A binder at this site has to cover a nonpolar helix face, a loop bearing isoleucine and leucine, and aromatic side chains on nearby strands, while accommodating the charged groups around them. The target is a DUF4253 domain-containing protein from Alphaproteobacteria, and the starting design is a helical minibinder of 64 residues. None of these binders has been made or assayed, so structures and outcomes alike are predictions.

Target sequence: MQRRGLLQLIGGLFAARLGFGAASAMPLRAAGIPYPRIETTGANALAEWERLRRAGNGWPVIVGGDEALALIGEQFEAEGNAVAVDVILAASRKIRVPEDLFARLDAERLSEEDKAALAGDWPESPPPETGLTVASDILTGKPHDRVHILLIPTSDGAEVPAYLRWGGWNECPAPEMHVAVLRDWHARYGAELVGLSGDILNLRAKRRPETREAALTLATEQFFYCTDIVEQGVGSTSALAATLMSSDWWFFWWD

Starting binder: MSSDELSEEERRQFLKSLEKFVAEHGFPDEEEFVELLREFMGDKAPGLIRLFREIREEREEYLQ

Modelled complex:
Amino acid sequence: MQRRGLLQLIGGLFAARLGFGAASAMPLRAAGIPYPRIETTGANALAEWERLRRAGNGWPVIVGGDEALALIGEQFEAEGNAVAVDVILAASRKIRVPEDLFARLDAERLSEEDKAALAGDWPESPPPETGLTVASDILTGKPHDRVHILLIPTSDGAEVPAYLRWGGWNECPAPEMHVAVLRDWHARYGAELVGLSGDILNLRAKRRPETREAALTLATEQFFYCTDIVEQGVGSTSALAATLMSSDWWFFWWD
Amino acid sequence: MSSDELSEEERRQFLKSLEKFVAEHGFPDEEEFVELLREFMGDKAPGLIRLFREIREEREEYLQ
């Protein structure tokens, strides 16, 4: 229903006071992030990511264009410089997936009727594949002219959110939850972090769930990790499950 | 019409909100969205409509 979504968009513009005055602009702030940065184009970003992965000198993460880099820099300076990476990693090892993932949104309080409504019917065709969205302009589909890749000093892509102190705003999980979840999904599906912007993750899985039941189990975990990809996205966990059986690319975004 | 120019911050806020909408629903129907912008956004509506139409044109050229 586009009209309800359009009214929500307009309501957000009122909340930002677009019609009443200007908010201050933030300058580009990449200088606080202590990791090497490589420039490429959006069209070449995945190929460059794969080259850097093969080189094995850290985990490359595609952050997107200049605005995405600036937002990650702001977040890094605001959230996390005082907390050591090893403290975040230690916290991540105490997190049980999926149990602690479900607990953060009170999943045990859903009635069977609520769970059935969330699952919905299996769609006749899967929703479209999202791919590597951070490398392109979502509005136009055009690859960005300039894309930044950060080279994170770890061999484990699941640890990237700890190194970037990424997460912990609104419904977005804290960095240690991201690490725990990514570690678990890597073990089960070979999922690897490829893109990480200010509010988006793009993962690529090496294995797909082979049954609708396994796909729905994974989709339910993804819903409790990121409710918006269902509630504001594909509409049901069955629709999400269908994408997991038809594409290697997993898409997450938080407000 | 110069009074309806968007500041850099207003432009950024609009684009971010539109990106969230597109991620959820696909690209908006132009007629309906323009109608709502005119109804609710007052003196900013002409600037927002121009920006939206520029984006639609750029998208159509790329996706041909």

With valine in place of Ala23, on the binder's first helix, the design ranks better and becomes the running best. Alanine only grazes the target's Ile138 and Trp253, whereas valine rests against Ile138 and Phe251. Its branched side chain probably fills nonpolar space that a methyl group leaves open.

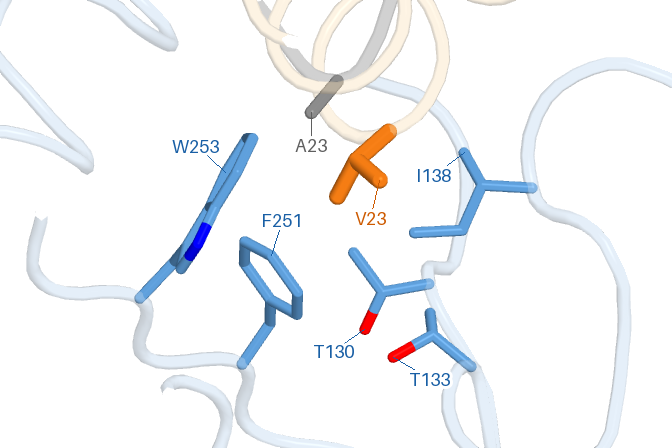
Valine (orange) in place of Ala23 (gray), with target residues including Ile138, Phe251 and Trp253 in blue. These views use one predicted model apiece and draw its polar contacts as dashes; a bond that most other predictions lack is treated as absent in the text.

Glutamate in place of Gln13, in the same helix, scores about level with the running best and is not kept. Glutamine lies against the target's Ala16, while glutamate just brushes Ala16 and Leu13. That packing seems to matter little, though a new hydrogen bond from binder Glu9 to the backbone of target Ala23 could be compensating.

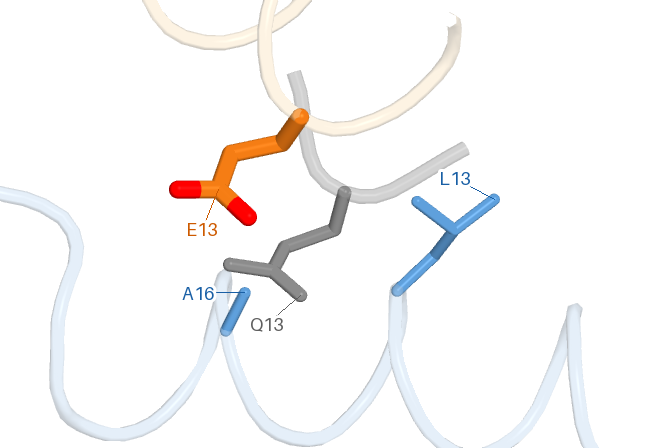
Glutamate in place of Gln13, beside target Leu13 and Ala16.

Leucine in place of Tyr62, on the third helix, comes out behind in the prediction. Tyrosine spans Gly141, Lys142 and Pro143 of the target loop; leucine meets Thr140 and Lys142. Added packing elsewhere does not rescue the variant, suggesting that the broad ring suits this loop. Tyrosine stays.

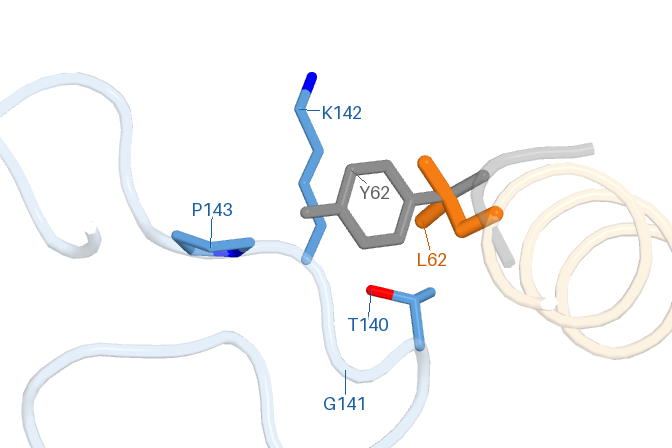
Leucine in place of Tyr62, along target residues Thr140 to Pro143.

The modelled interaction gets weaker with glutamine in place of Lys20. Either side chain reaches from the first helix to the target's Trp253, but neutral glutamine cannot keep the salt bridge to Asp255. Losing that charge pair is the likely cost, and lysine is retained.

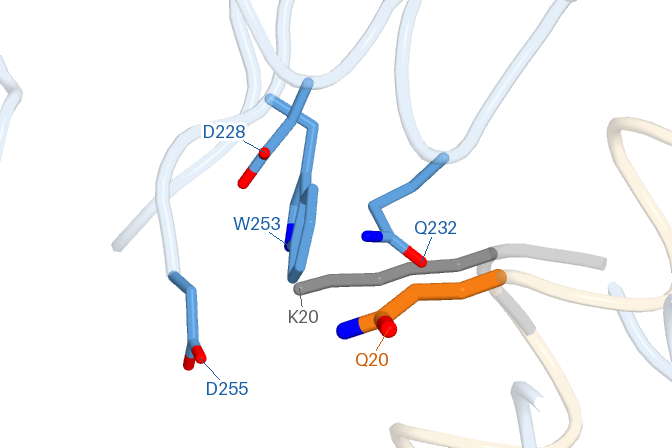
Glutamine in place of Lys20, near target Gln232, Trp253 and Asp255.

Glutamate in place of Ile55 ranks worse and is dropped. Isoleucine, on the third helix, sits against the target's Leu139. A carboxylate would be a poor partner for leucine, but the glutamate cannot be placed reliably, so that explanation is tentative.

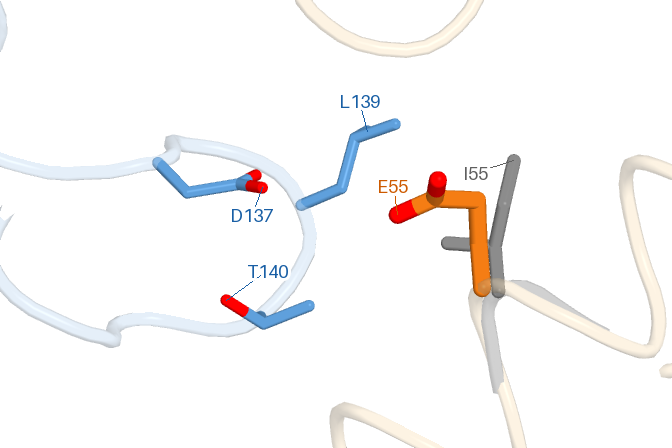
Glutamate in place of Ile55, with target Asp137, Leu139 and Thr140.

Back on the first helix, glutamate in place of Ser17 scores below the running best. Serine touches the target's Leu9 and Leu13, and glutamate keeps both while adding Gly12. Holding a charge against this nonpolar face may cost more than the extra contact returns, and serine remains.

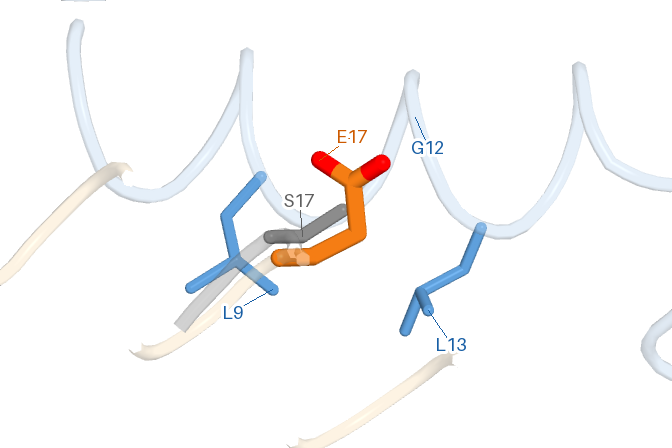
Glutamate in place of Ser17, facing target Leu9, Gly12 and Leu13.

Arginine in place of Glu9 leaves the ranking essentially unchanged and is not adopted. Glutamate, early in the first helix, contacts the target's Gly21; arginine skims the target's Leu18, Gly19, Phe20 and Ala22. Neither forms a salt bridge, which may be why reversing the charge matters so little.

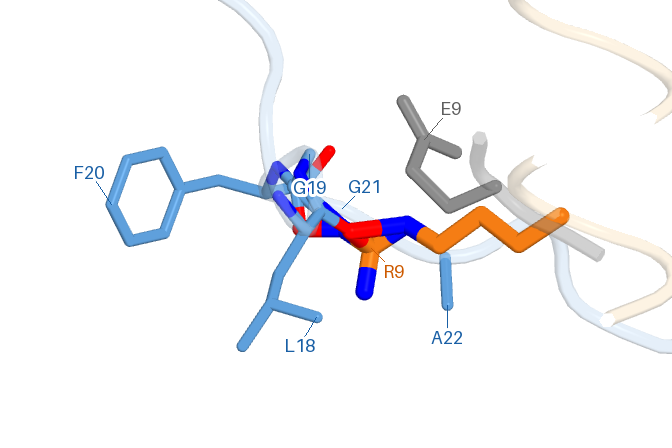
Arginine in place of Glu9, alongside target residues Leu18 to Ala22.

A variant with histidine in place of Phe21 ranks about the same, so the running best stands. Phenylalanine, on the first helix, covers the target's Gln2, Gly5, Leu6 and Leu9. Histidine gives up Gln2 but hydrogen-bonds to the Gly5 backbone, and packing increases elsewhere. These changes may roughly cancel.

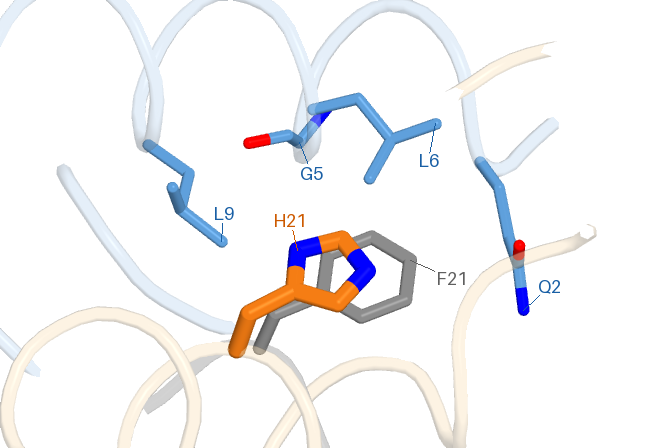
Histidine in place of Phe21, with target Gln2, Gly5, Leu6 and Leu9.

Isoleucine in place of Glu24, near the end of the first helix, comes out about even in the prediction and is set aside. Glutamate touches the target's Gly233, and isoleucine extends to Val234. Removing the acid and adding this much nonpolar contact is apparently not enough to help.

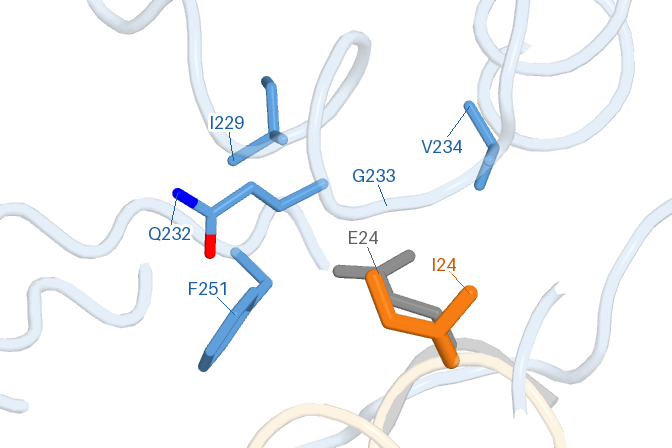
Isoleucine in place of Glu24, near target Gly233 and Val234.

Arginine in place of Glu24 comes out ahead in the prediction and joins Val23 in the running best. Like glutamate, it lies against the target's Gly233, and it finds no new partner. The contacts do not explain the gain.

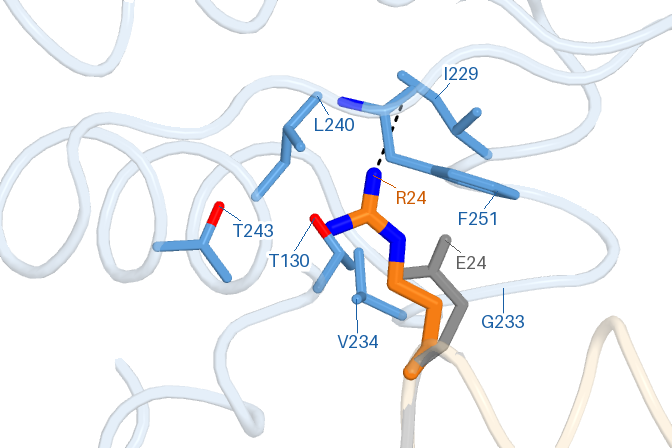
Arginine in place of Glu24, with target Ile229, Gly233, Val234 and Phe251.

With phenylalanine in place of Arg24, the modelled interaction gets much stronger, and this substitution is carried forward. Where arginine meets only the target's Gly233, the ring also reaches Ile229, Val234 and Phe251, the last already a partner of binder Val23. The two binder residues plausibly form a continuous hydrophobic patch. Isoleucine falls short of Ile229 and Phe251, suggesting that reach and shape count as well as hydrophobicity.

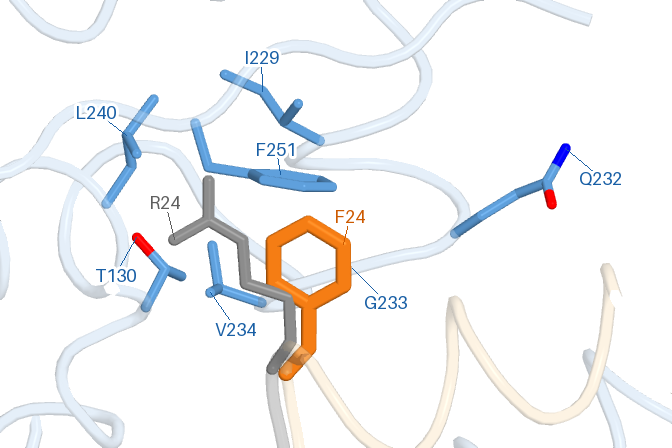
Phenylalanine in place of Arg24, among target Ile229, Gly233, Val234 and Phe251.

Threonine in place of Phe21 scores on a par with this running best and is not kept. Of the ring's target partners, only Leu9 remains. Binder Leu18 and His25 pick up target Leu9 and Gly5, respectively, perhaps covering for the smaller side chain.

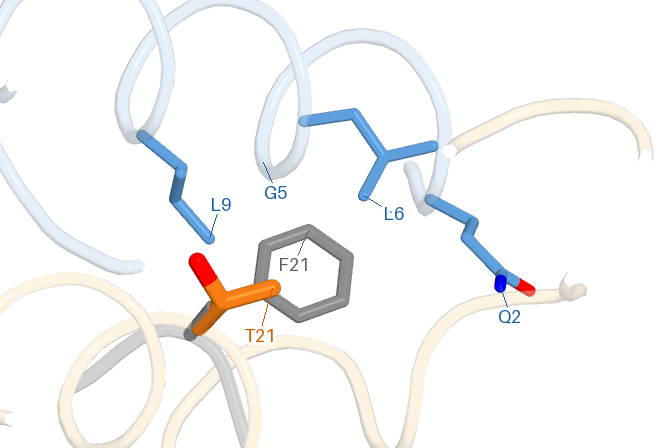
Threonine in place of Phe21, opposite target Gln2, Gly5, Leu6 and Leu9.

The design ranks worse with arginine in place of the binder's Leu18, so leucine stays. Both contact the target's Leu139, but the neighbors rearrange: binder Ser17 loses target Leu9, and binder Phe21 trades target Gly5 and Leu6 for Gln8. Although binder Pro28 and Leu36 gain contact with Leu9, a long, charged side chain probably disturbs the fit in this nonpolar region.

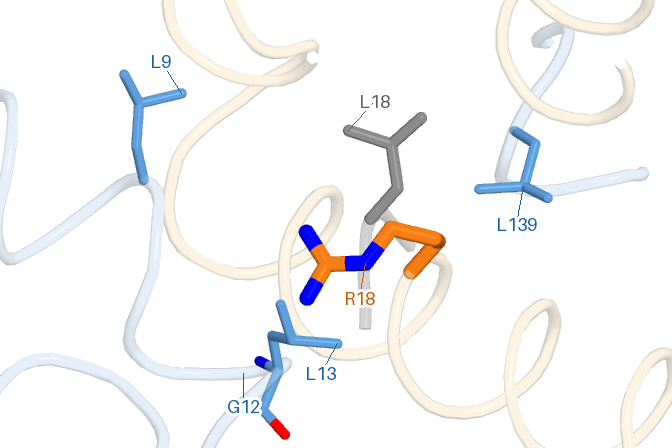
Arginine in place of Leu18, with target Leu9, Gly12, Leu13 and Leu139.

Leucine in place of Phe21 makes no appreciable difference to the ranking, and phenylalanine is retained. Leucine loses the target's Gln2 but holds Gly5, Leu6 and Leu9, while binder Leu18 also reaches Leu9. An aromatic ring appears dispensable here.

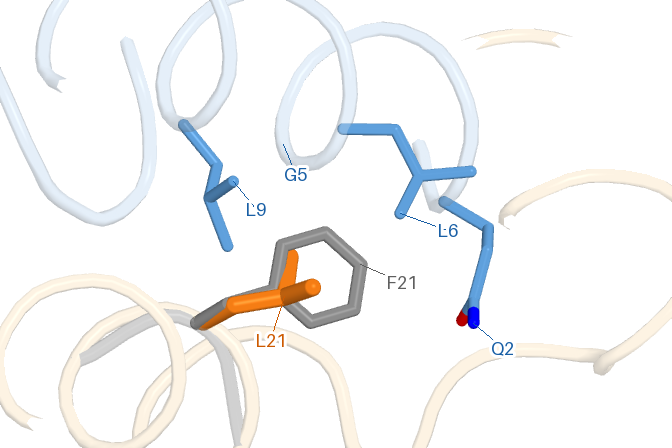
Leucine in place of Phe21, beside target Gln2, Gly5, Leu6 and Leu9.

Leucine in place of Glu19, on the first helix, scores far below the running best and is discarded. Both residues lie against the target's Ile138 and Leu139, which would seem to suit leucine, and binder Lys16 even gains a salt bridge to target Asp255. Nothing in these contacts accounts for so large a loss.

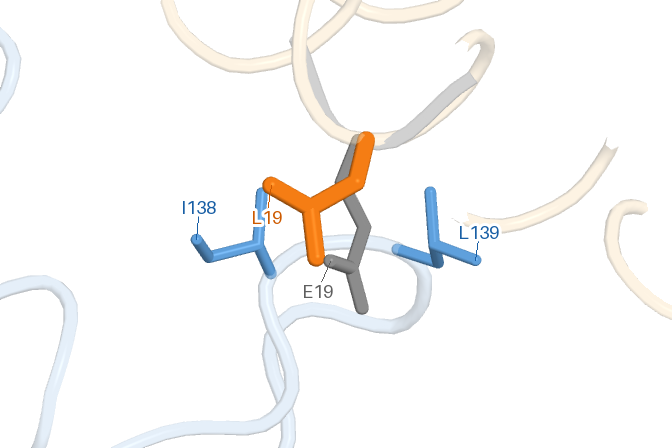
Leucine in place of Glu19, next to target Ile138 and Leu139.

Valine in place of Phe21 ranks about level, leaving the running best as it is. Like threonine, it keeps only Leu9 of the ring's target partners. Neighbors may again compensate, as binder Leu18 reaches target Leu9 and binder His25 meets target Met1 and Gln2.

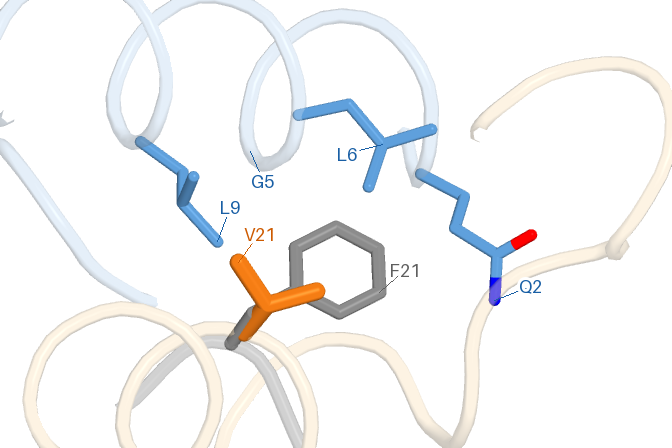
Valine in place of Phe21, with target Gln2, Gly5, Leu6 and Leu9.

The best design overall carries valine in place of Ala23 and phenylalanine in place of Glu24. It ranks far better than the start, and its interface is predicted with confidence.

Final binder: MSSDELSEEERRQFLKSLEKFVVFHGFPDEEEFVELLREFMGDKAPGLIRLFREIREEREEYLQ

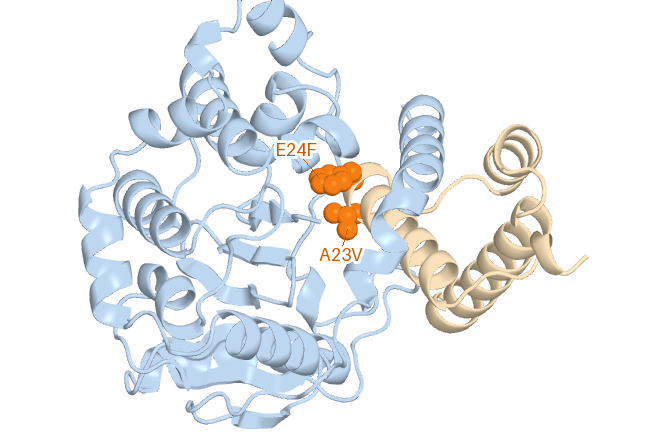
The final complex, with the target pale blue, the binder pale orange, and Val23 and Phe24 as orange spheres.

The predictions favor a binder whose first helix ends in well-fitted hydrophobic side chains: valine at position 23 against the target's Ile138 and Phe251, and above all phenylalanine at 24, reaching Ile229, Val234 and Phe251. They also favor keeping binder Lys20 paired with target Asp255, binder Leu18 and Ile55 against target Leu139, and the ring of binder Tyr62 along the target loop from Gly141 to Pro143.

Binder position 21 accepts histidine, threonine, leucine or valine without clear gain or loss, and positions 9 and 13 tolerate the charge changes tried. The substitutions to avoid are glutamate at 17 or 55 and arginine at 18, all of which face target leucines, along with losing the charge at 20 or the ring at 62. Yet nonpolar neighbors do not always call for a nonpolar residue: at binder position 19, the predictions strongly favor glutamate over leucine.